# Shaping a minibinder against a Streptomyces cysteine dioxygenase

Our target was cysteine dioxygenase from Streptomyces. The site combined an exposed beta strand with the helix and loops beside it, and the binder was a small protein of 65 residues. Nothing here was measured: every structure and every outcome is a prediction.

Here is the target sequence: MQPPREHPVTVAEFAGLACSIAADRSQWEHLVAYDATTRWNHLLRTGPGYEAWLLSWVPGQGSGLHDHGRSSGVLTVLVGTLTERTGRGMRALSEGAQRVFAPGYVHEVVNDTLEPAASLHVYYPGLTEMPMHTSGRCAAHTDPRPVNA

And here is the starting binder: EKFKKIIKVFEKAEDFNKFAAKIEKKNKYVIDIDKGKIDGEDYLVYEFYDIKTGELIAKLLLKLR

Computed backbone of the complex, before any changes:
Amino acid sequence: MQPPREHPVTVAEFAGLACSIAADRSQWEHLVAYDATTRWNHLLRTGPGYEAWLLSWVPGQGSGLHDHGRSSGVLTVLVGTLTERTGRGMRALSEGAQRVFAPGYVHEVVNDTLEPAASLHVYYPGLTEMPMHTSGRCAAHTDPRPVNA
Amino acid sequence: EKFKKIIKVFEKAEDFNKFAAKIEKKNKYVIDIDKGKIDGEDYLVYEFYDIKTGELIAKLLLKLR
């Protein structure tokens, strides 16, 4: 009868949630700020088995190479364009694109354009750690801990 | 390069979601989600890639109208 909520809901449901938020600019657009000295982030929502975060990226800002511990994630580009980098190459993510990743996926997200960008990140389960990977090594760096991308 | 191993087109969101959930349960994929167009029709397109090899495993399309 009642679903065990240790289980996250499906990819499609989390991607759909993210799309629903992205499509309704009134839920996020007024909250987004850009900060050239410390990359801005904002916890938008928590729900059963997930967290949703808003992140912004002025030109040149990046997350550094990291993973998300036990969490899966849905990255949705709200404004502008972001580049995802992995050991396999780079991928441009334009406005409206979504990238869903399983636990253990290592990537870096960067704004290498001349325009500001913003993104919505849904993590399921919510983040408890975000290990950094520098030069192919996992390392905790000086980044503010809860969210890099 | 021609290995799109599963390609399925759906007209109803609930059927799409059920099928996607079956694939996703293995928790071994990276999924690209974007819009695509086929014969002038808009689709929501999921592409599942193996997290280790990067190979395309499945492509699921949901008609948006």

At the outset, the binder's second strand paired with the target's, with Tyr29, Ile31 and Ile33 making backbone hydrogen bonds to target Ala102, Val100 and Gln98, respectively. Its first helix rested against target Val11 and Ala12, and a loop reached target Arg88 and Tyr105.

Each trial made replacements in the best binder so far, which we'll call the parent sequence, and was judged against it.

## Trial 1: Leu44Ala

Leu44Ala gave a far better predicted binder and became the parent sequence. Neither side chain at this position in the third strand kept contact with the target, but binder Phe16 now settled against target Ala12. Removing bulk may have let the binder's helix sit differently, which would make the benefit indirect.

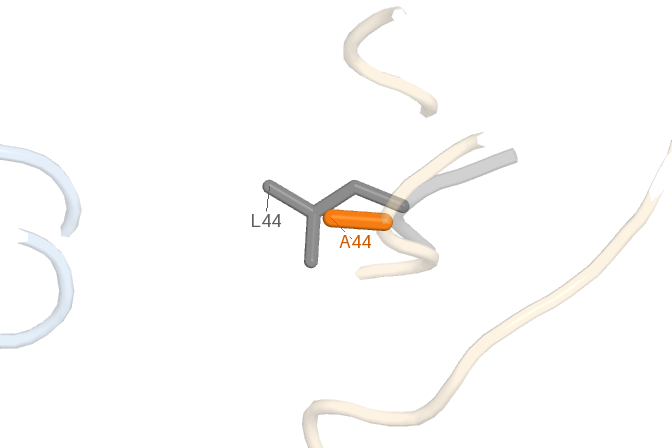
Leu44Ala, with the old side chain gray and the new one orange; target residues, blue in close-ups, are too distant to appear here. In every panel, a dashed line is a polar contact in that particular model; the description keeps to bonds found in a majority of the models.

## Trial 2: Ala20Ser

Ala20Ser made a better predicted binder and was carried forward. The alanine, in the first helix, had only grazed target Val11, and the more polar serine had no lasting contact with the target. The contacts don't explain this gain.

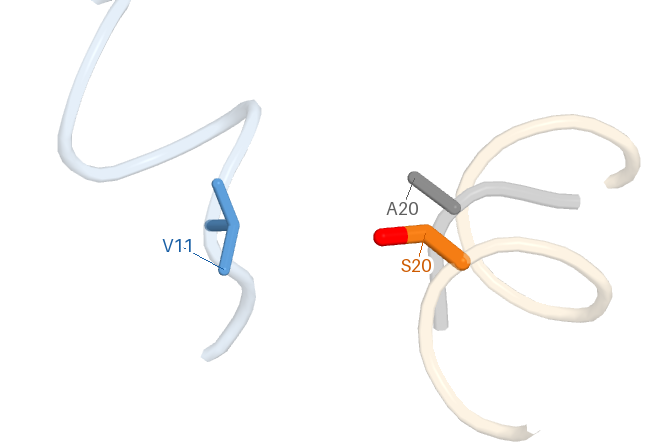
Ala20Ser beside target Val11.

## Trial 3: Asp32Leu

With Asp32Leu, we had a far poorer predicted binder. From the pairing strand, the aspartate had formed salt bridges with target Arg91 and Arg99. With leucine there, the binder could not be placed reliably on the target. A greasy side chain offers those arginines no countercharge, so the carboxylate was probably an anchor.

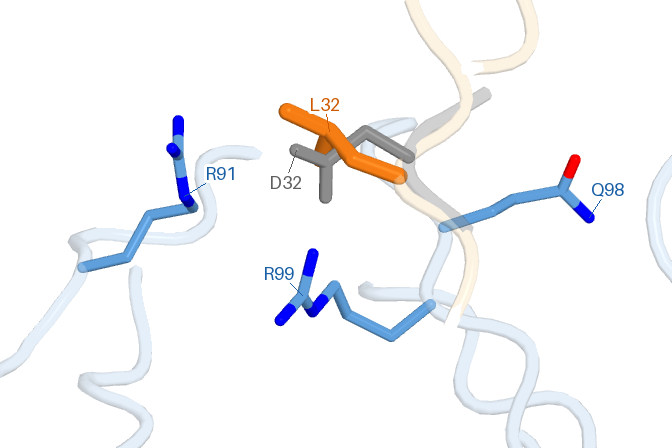
Asp32Leu with target Arg91, Gln98 and Arg99.

## Trial 4: Ile33Thr

Ile33Thr produced a far poorer predicted binder. Isoleucine had lain against target Gln98 and Val100 while pairing with the backbone of Gln98, and threonine left the binding arrangement uncertain. Both residues branch at the beta carbon and suit strands, so the likelier problem was trading hydrocarbon surface for a hydroxyl.

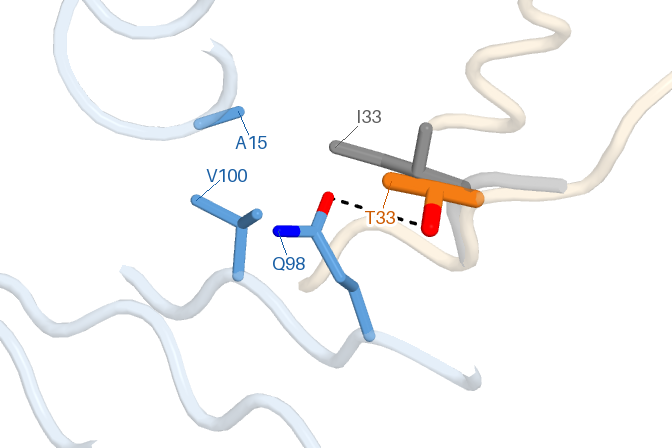
Ile33Thr among target Ala15, Gln98 and Val100.

## Trial 5: Phe16Met

Phe16Met, in the first helix, was a much poorer predicted binder. The phenylalanine had rested on target Ala12, which methionine hardly reached. Both are hydrophobic, but a flexible chain may be a poor substitute for a broad, rigid ring over so small a target side chain.

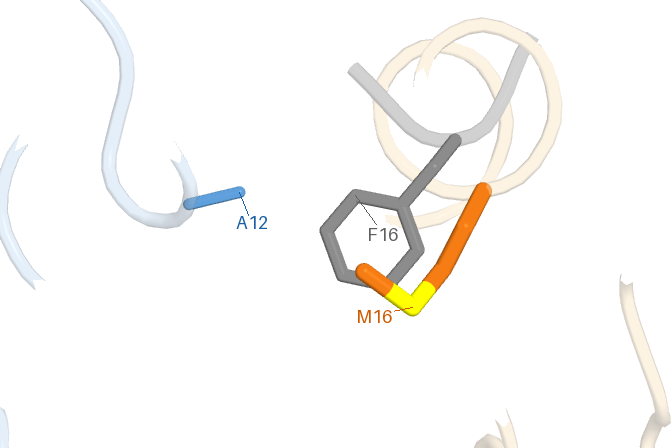
Phe16Met next to target Ala12.

## Trial 6: Tyr46Trp

Tyr46Trp yielded a poorer predicted binder. On the third strand, tryptophan kept tyrosine's contacts with target Val11 and Ala12 and added Ala15. But notice the cost to the binder's helix: Phe16 lost target Ala12, and binder Asn17 lost its hydrogen bond and packing with target Thr10. The larger ring may have crowded its neighbours away.

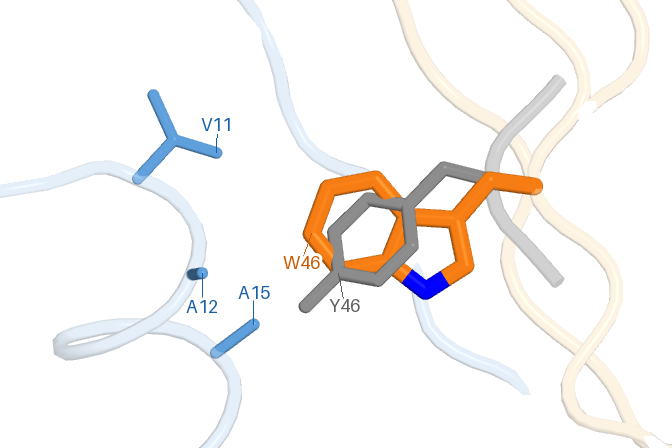
Tyr46Trp with target Val11, Ala12 and Ala15.

## Trial 7: Val30Phe

Val30Phe left us with a poorer predicted binder. Like valine, the ring lay against target Arg99 and Tyr105, but binder Asp32, on the same face of the strand, lost its salt bridge to that arginine. The added bulk plausibly disturbed their shared partner.

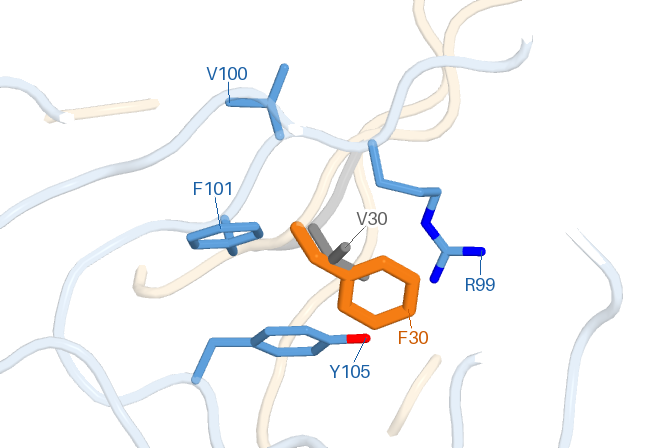
Val30Phe with target Arg99, Val100, Phe101 and Tyr105.

## Trial 8: Ile51Met + Lys52Asn

Ile51Met + Lys52Asn gave a better predicted binder, and both replacements joined the parent sequence. In this binder loop, isoleucine had touched only target Tyr105, whereas methionine also reached Ala102 and Gly104. Asparagine preserved lysine's backbone hydrogen bond to target Arg88. A long, flexible methionine may follow the target's loop more closely, though we cannot separate the two contributions.

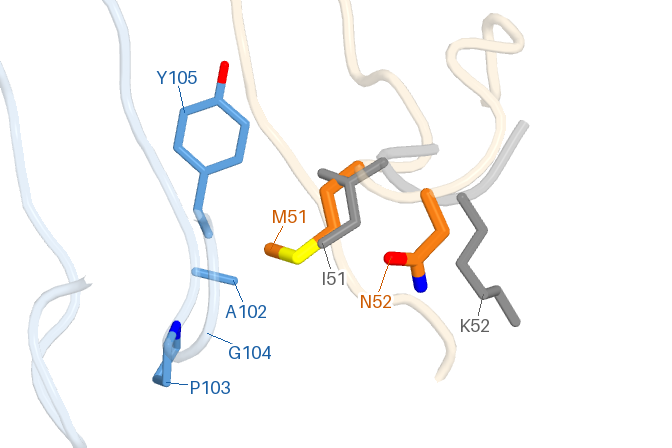
Ile51Met + Lys52Asn beside target Ala102, Pro103, Gly104 and Tyr105.

## Trial 9: Glu24Ile + Lys28Pro

Together, Glu24Ile + Lys28Pro made a poorer predicted binder. The helix glutamate had leaned on target Val11, a contact isoleucine did not keep. Neither lysine nor proline in the following loop engaged the target steadily.

Elsewhere, binder Tyr29, Ile31 and Asp32 gained packing with target Phe101, Val11 and Arg91, respectively, while binder Tyr46 and Met51 lost target Ala12 and Ala102. This suggests a less favorable seating, which either replacement could have caused.

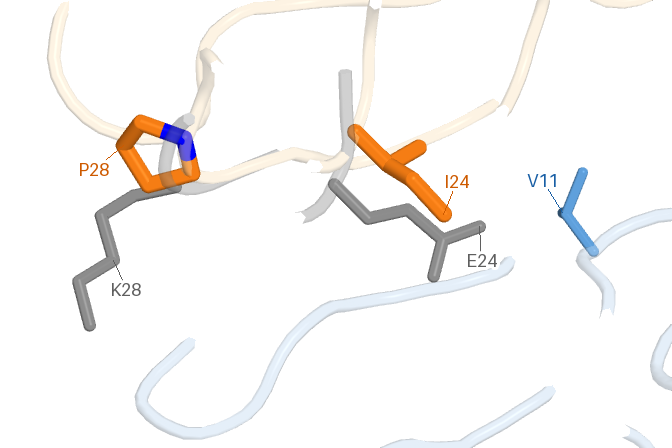
Glu24Ile + Lys28Pro with target Val11.

## Trial 10: Glu41Lys

Glu41Lys was about as good a predicted binder as the parent sequence and was not retained. Neither residue at this third-strand position had a steady partner on the target, which may be why reversing the charge mattered so little.

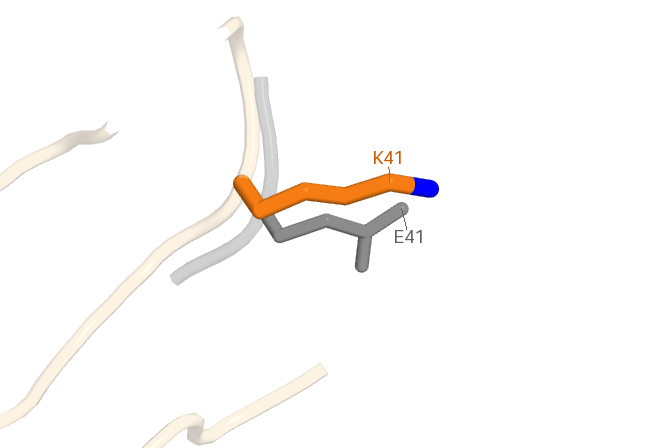
Glu41Lys, with no target residue near enough to draw.

## Trial 11: Val30Ile

Val30Ile resulted in a far poorer predicted binder. Isoleucine met target Arg99 and Tyr105 just as valine had, so the contacts leave the loss unexplained. Taken with the phenylalanine result, it suggests there was little room for anything larger than valine.

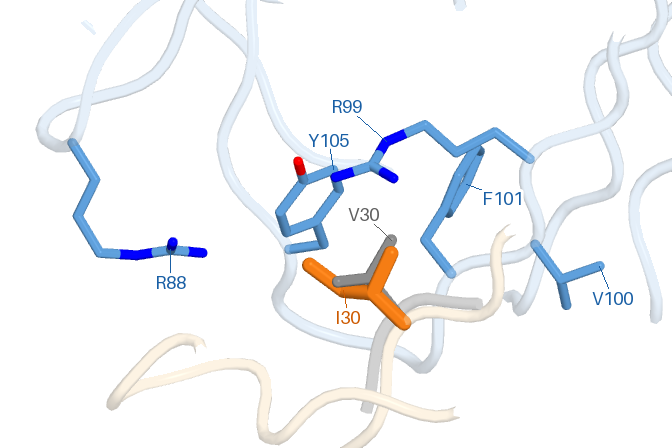
Val30Ile among target Arg88, Arg99, Val100, Phe101 and Tyr105.

## Trial 12: Ile33Val

Ile33Val gave a comparable predicted binder, and the parent sequence stayed unchanged. Valine kept the backbone pairing with target Gln98 and rested against that residue, where isoleucine had rested on Val100. Binder Val30 also picked up target Phe101. Since valine is close to threonine in shape, the earlier loss here probably reflected polarity more than size.

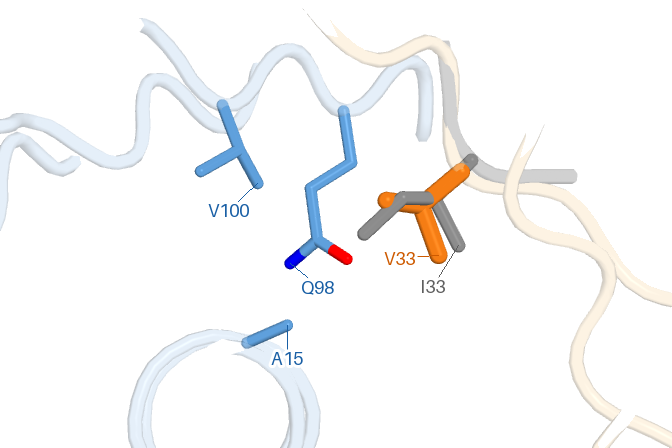
Ile33Val with target Ala15, Gln98 and Val100.

## Trial 13: Ile7Asp + Ile33Val + Lys35Arg

Ile7Asp + Ile33Val + Lys35Arg produced a better predicted binder, and all three were kept. Binder position 7, in a loop, had no stable target contact before or after, and Val33 brought the same changes as in the previous trial.

Further along the pairing strand, Lys35 had lacked a steady partner. Arginine hydrogen-bonded to target Gln98 and the backbone of Ala15, and lay against Cys19. Its broad guanidinium group seems well suited to bridging the target's strand and helix, but it was never tested alone, and Asp7 may have contributed.

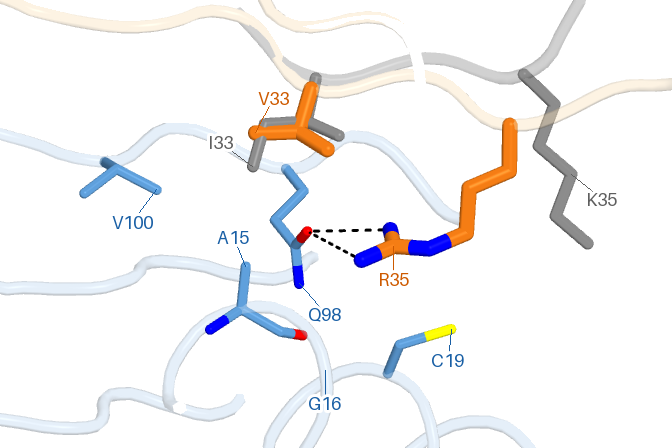
Ile33Val + Lys35Arg with target Ala15, Gly16, Cys19, Gln98 and Val100.

## Trial 14: Val30Ile

Val30Ile, tried on the updated parent sequence, was a poorer predicted binder. Isoleucine kept valine's contacts with target Phe101 and Tyr105 but lost Arg99, while binder Asn52 gained a backbone hydrogen bond to target Arg88. Once again, the smaller side chain appeared to fit better.

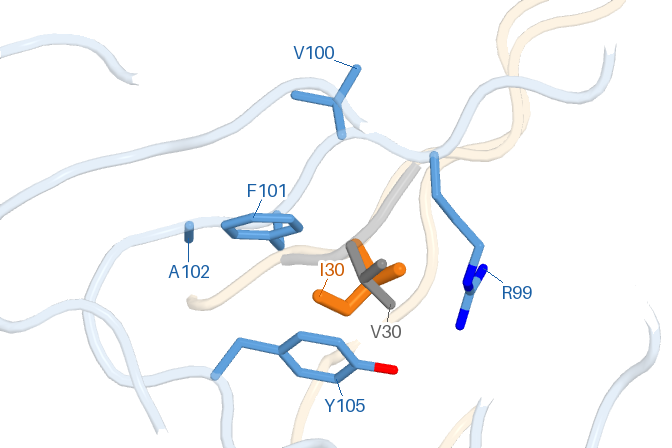
Val30Ile beside target Arg99, Val100, Phe101, Ala102 and Tyr105.

## Trial 15: Asn17Leu + Asn52Ser

From Asn17Leu + Asn52Ser came a far poorer predicted binder. In the binder's helix, Asn17 had touched and hydrogen-bonded to target Thr10. Leucine, whose side chain cannot make that bond, lay against target Ala12 and Glu13 instead. Loop position 52 only brushed target Arg88 either way, and binder Val30 lost target Phe101. The missing hydrogen bond is a reasonable suspect, although neither replacement was isolated.

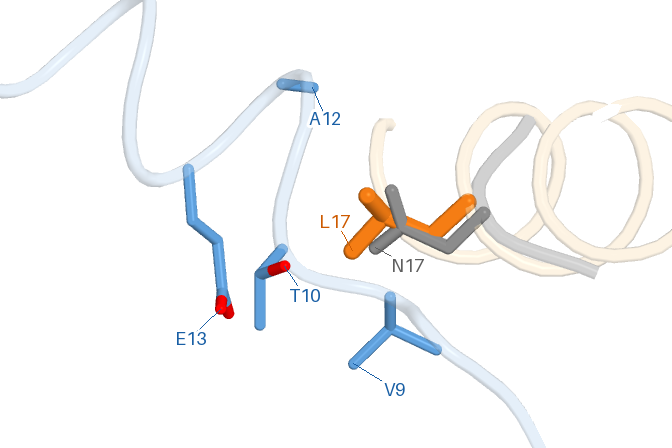
Asn17Leu with target Val9, Thr10, Ala12 and Glu13.

## Trial 16: Tyr29Met

Tyr29Met made for a poorer predicted binder. Methionine maintained the backbone pairing with target Ala102 but lost tyrosine's packing there. Along the strand, binder Val30 and Val33 also lost their packing with target Phe101 and Gln98.

In exchange, binder Lys28 reached target Ala102 and hydrogen-bonded to the backbone of Pro103, and the backbone of binder Asn52 bonded to target Arg88. These gains did not compensate, perhaps because the ring had helped seat the whole strand.

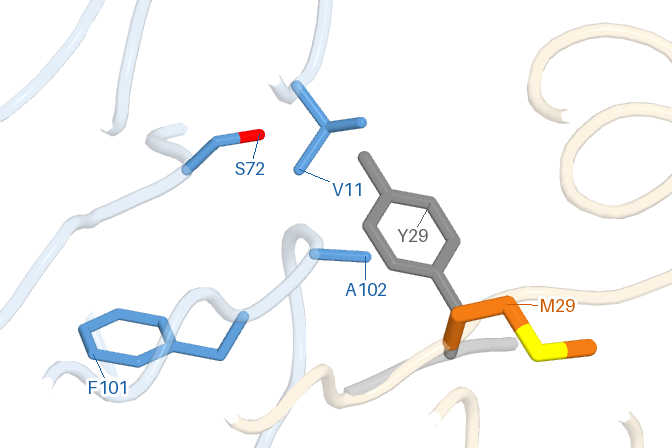
Tyr29Met among target Val11, Ser72, Phe101 and Ala102.

## Trial 17: Phe16Ile + Tyr29Phe + Arg35Phe

Phe16Ile + Tyr29Phe + Arg35Phe gave a much poorer predicted binder. Ile16 still met target Ala12, but binder Phe29 lost the backbone pairing with target Ala102 and scarcely touched it. Binder Phe35 lay against target Cys19 and Gln98 without arginine's hydrogen bonds. Meanwhile, binder Asn17 gained a hydrogen bond to the backbone of target Ala12, and binder Glu24 lost target Val11. Both ends of the strand may have loosened, though we cannot blame any single replacement.

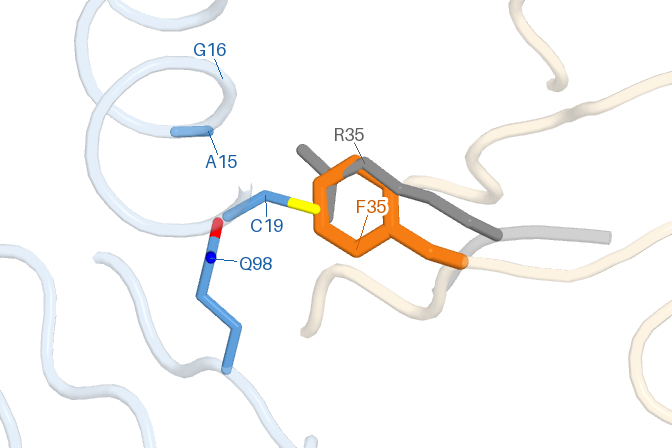
Arg35Phe with target Ala15, Gly16, Cys19 and Gln98.

## What this target wants from a binder

The best design came from trial 13 and carried Ile7Asp + Ala20Ser + Ile33Val + Lys35Arg + Leu44Ala + Ile51Met + Lys52Asn. It was a far better predicted binder than the start, with a confidently modelled interface.

Here is its sequence: EKFKKIDKVFEKAEDFNKFSAKIEKKNKYVIDVDRGKIDGEDYAVYEFYDMNTGELIAKLLLKLR

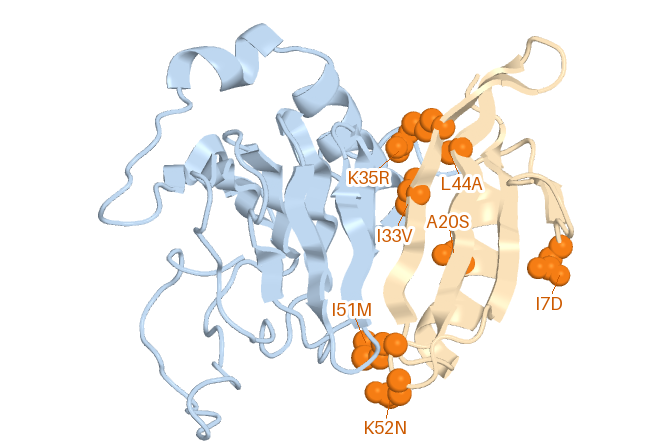
The final complex, with the target pale blue, the binder pale orange and side chains that differ from the start as orange spheres.

So what should we take away? The predictions favor a binder strand paired with target Gln98, Val100 and Ala102. Along it, they favor tyrosine at 29, compact valine at 30, aspartate at 32 facing target Arg91 and Arg99, and nonpolar valine or isoleucine at 33. Binder Ile31, never varied, held the middle, and Arg35, introduced with other replacements, reached the target's helix.

Over target Thr10 to Ala12, they favor keeping the binder's aromatic Phe16 and Tyr46 and, less certainly, its polar Asn17 and Glu24. They also favor small Ala44 and Ser20 without direct contact, and the Met51 and Asn52 pair near the target's loops, where binder Thr53 made the backbone bond to target Arg88 in the final design.

The predictions argue against extra bulk at binder positions 30 and 46, a hydroxyl at 33, losing the charge at 32, and exchanging the rings at 16 or 29 for methionine.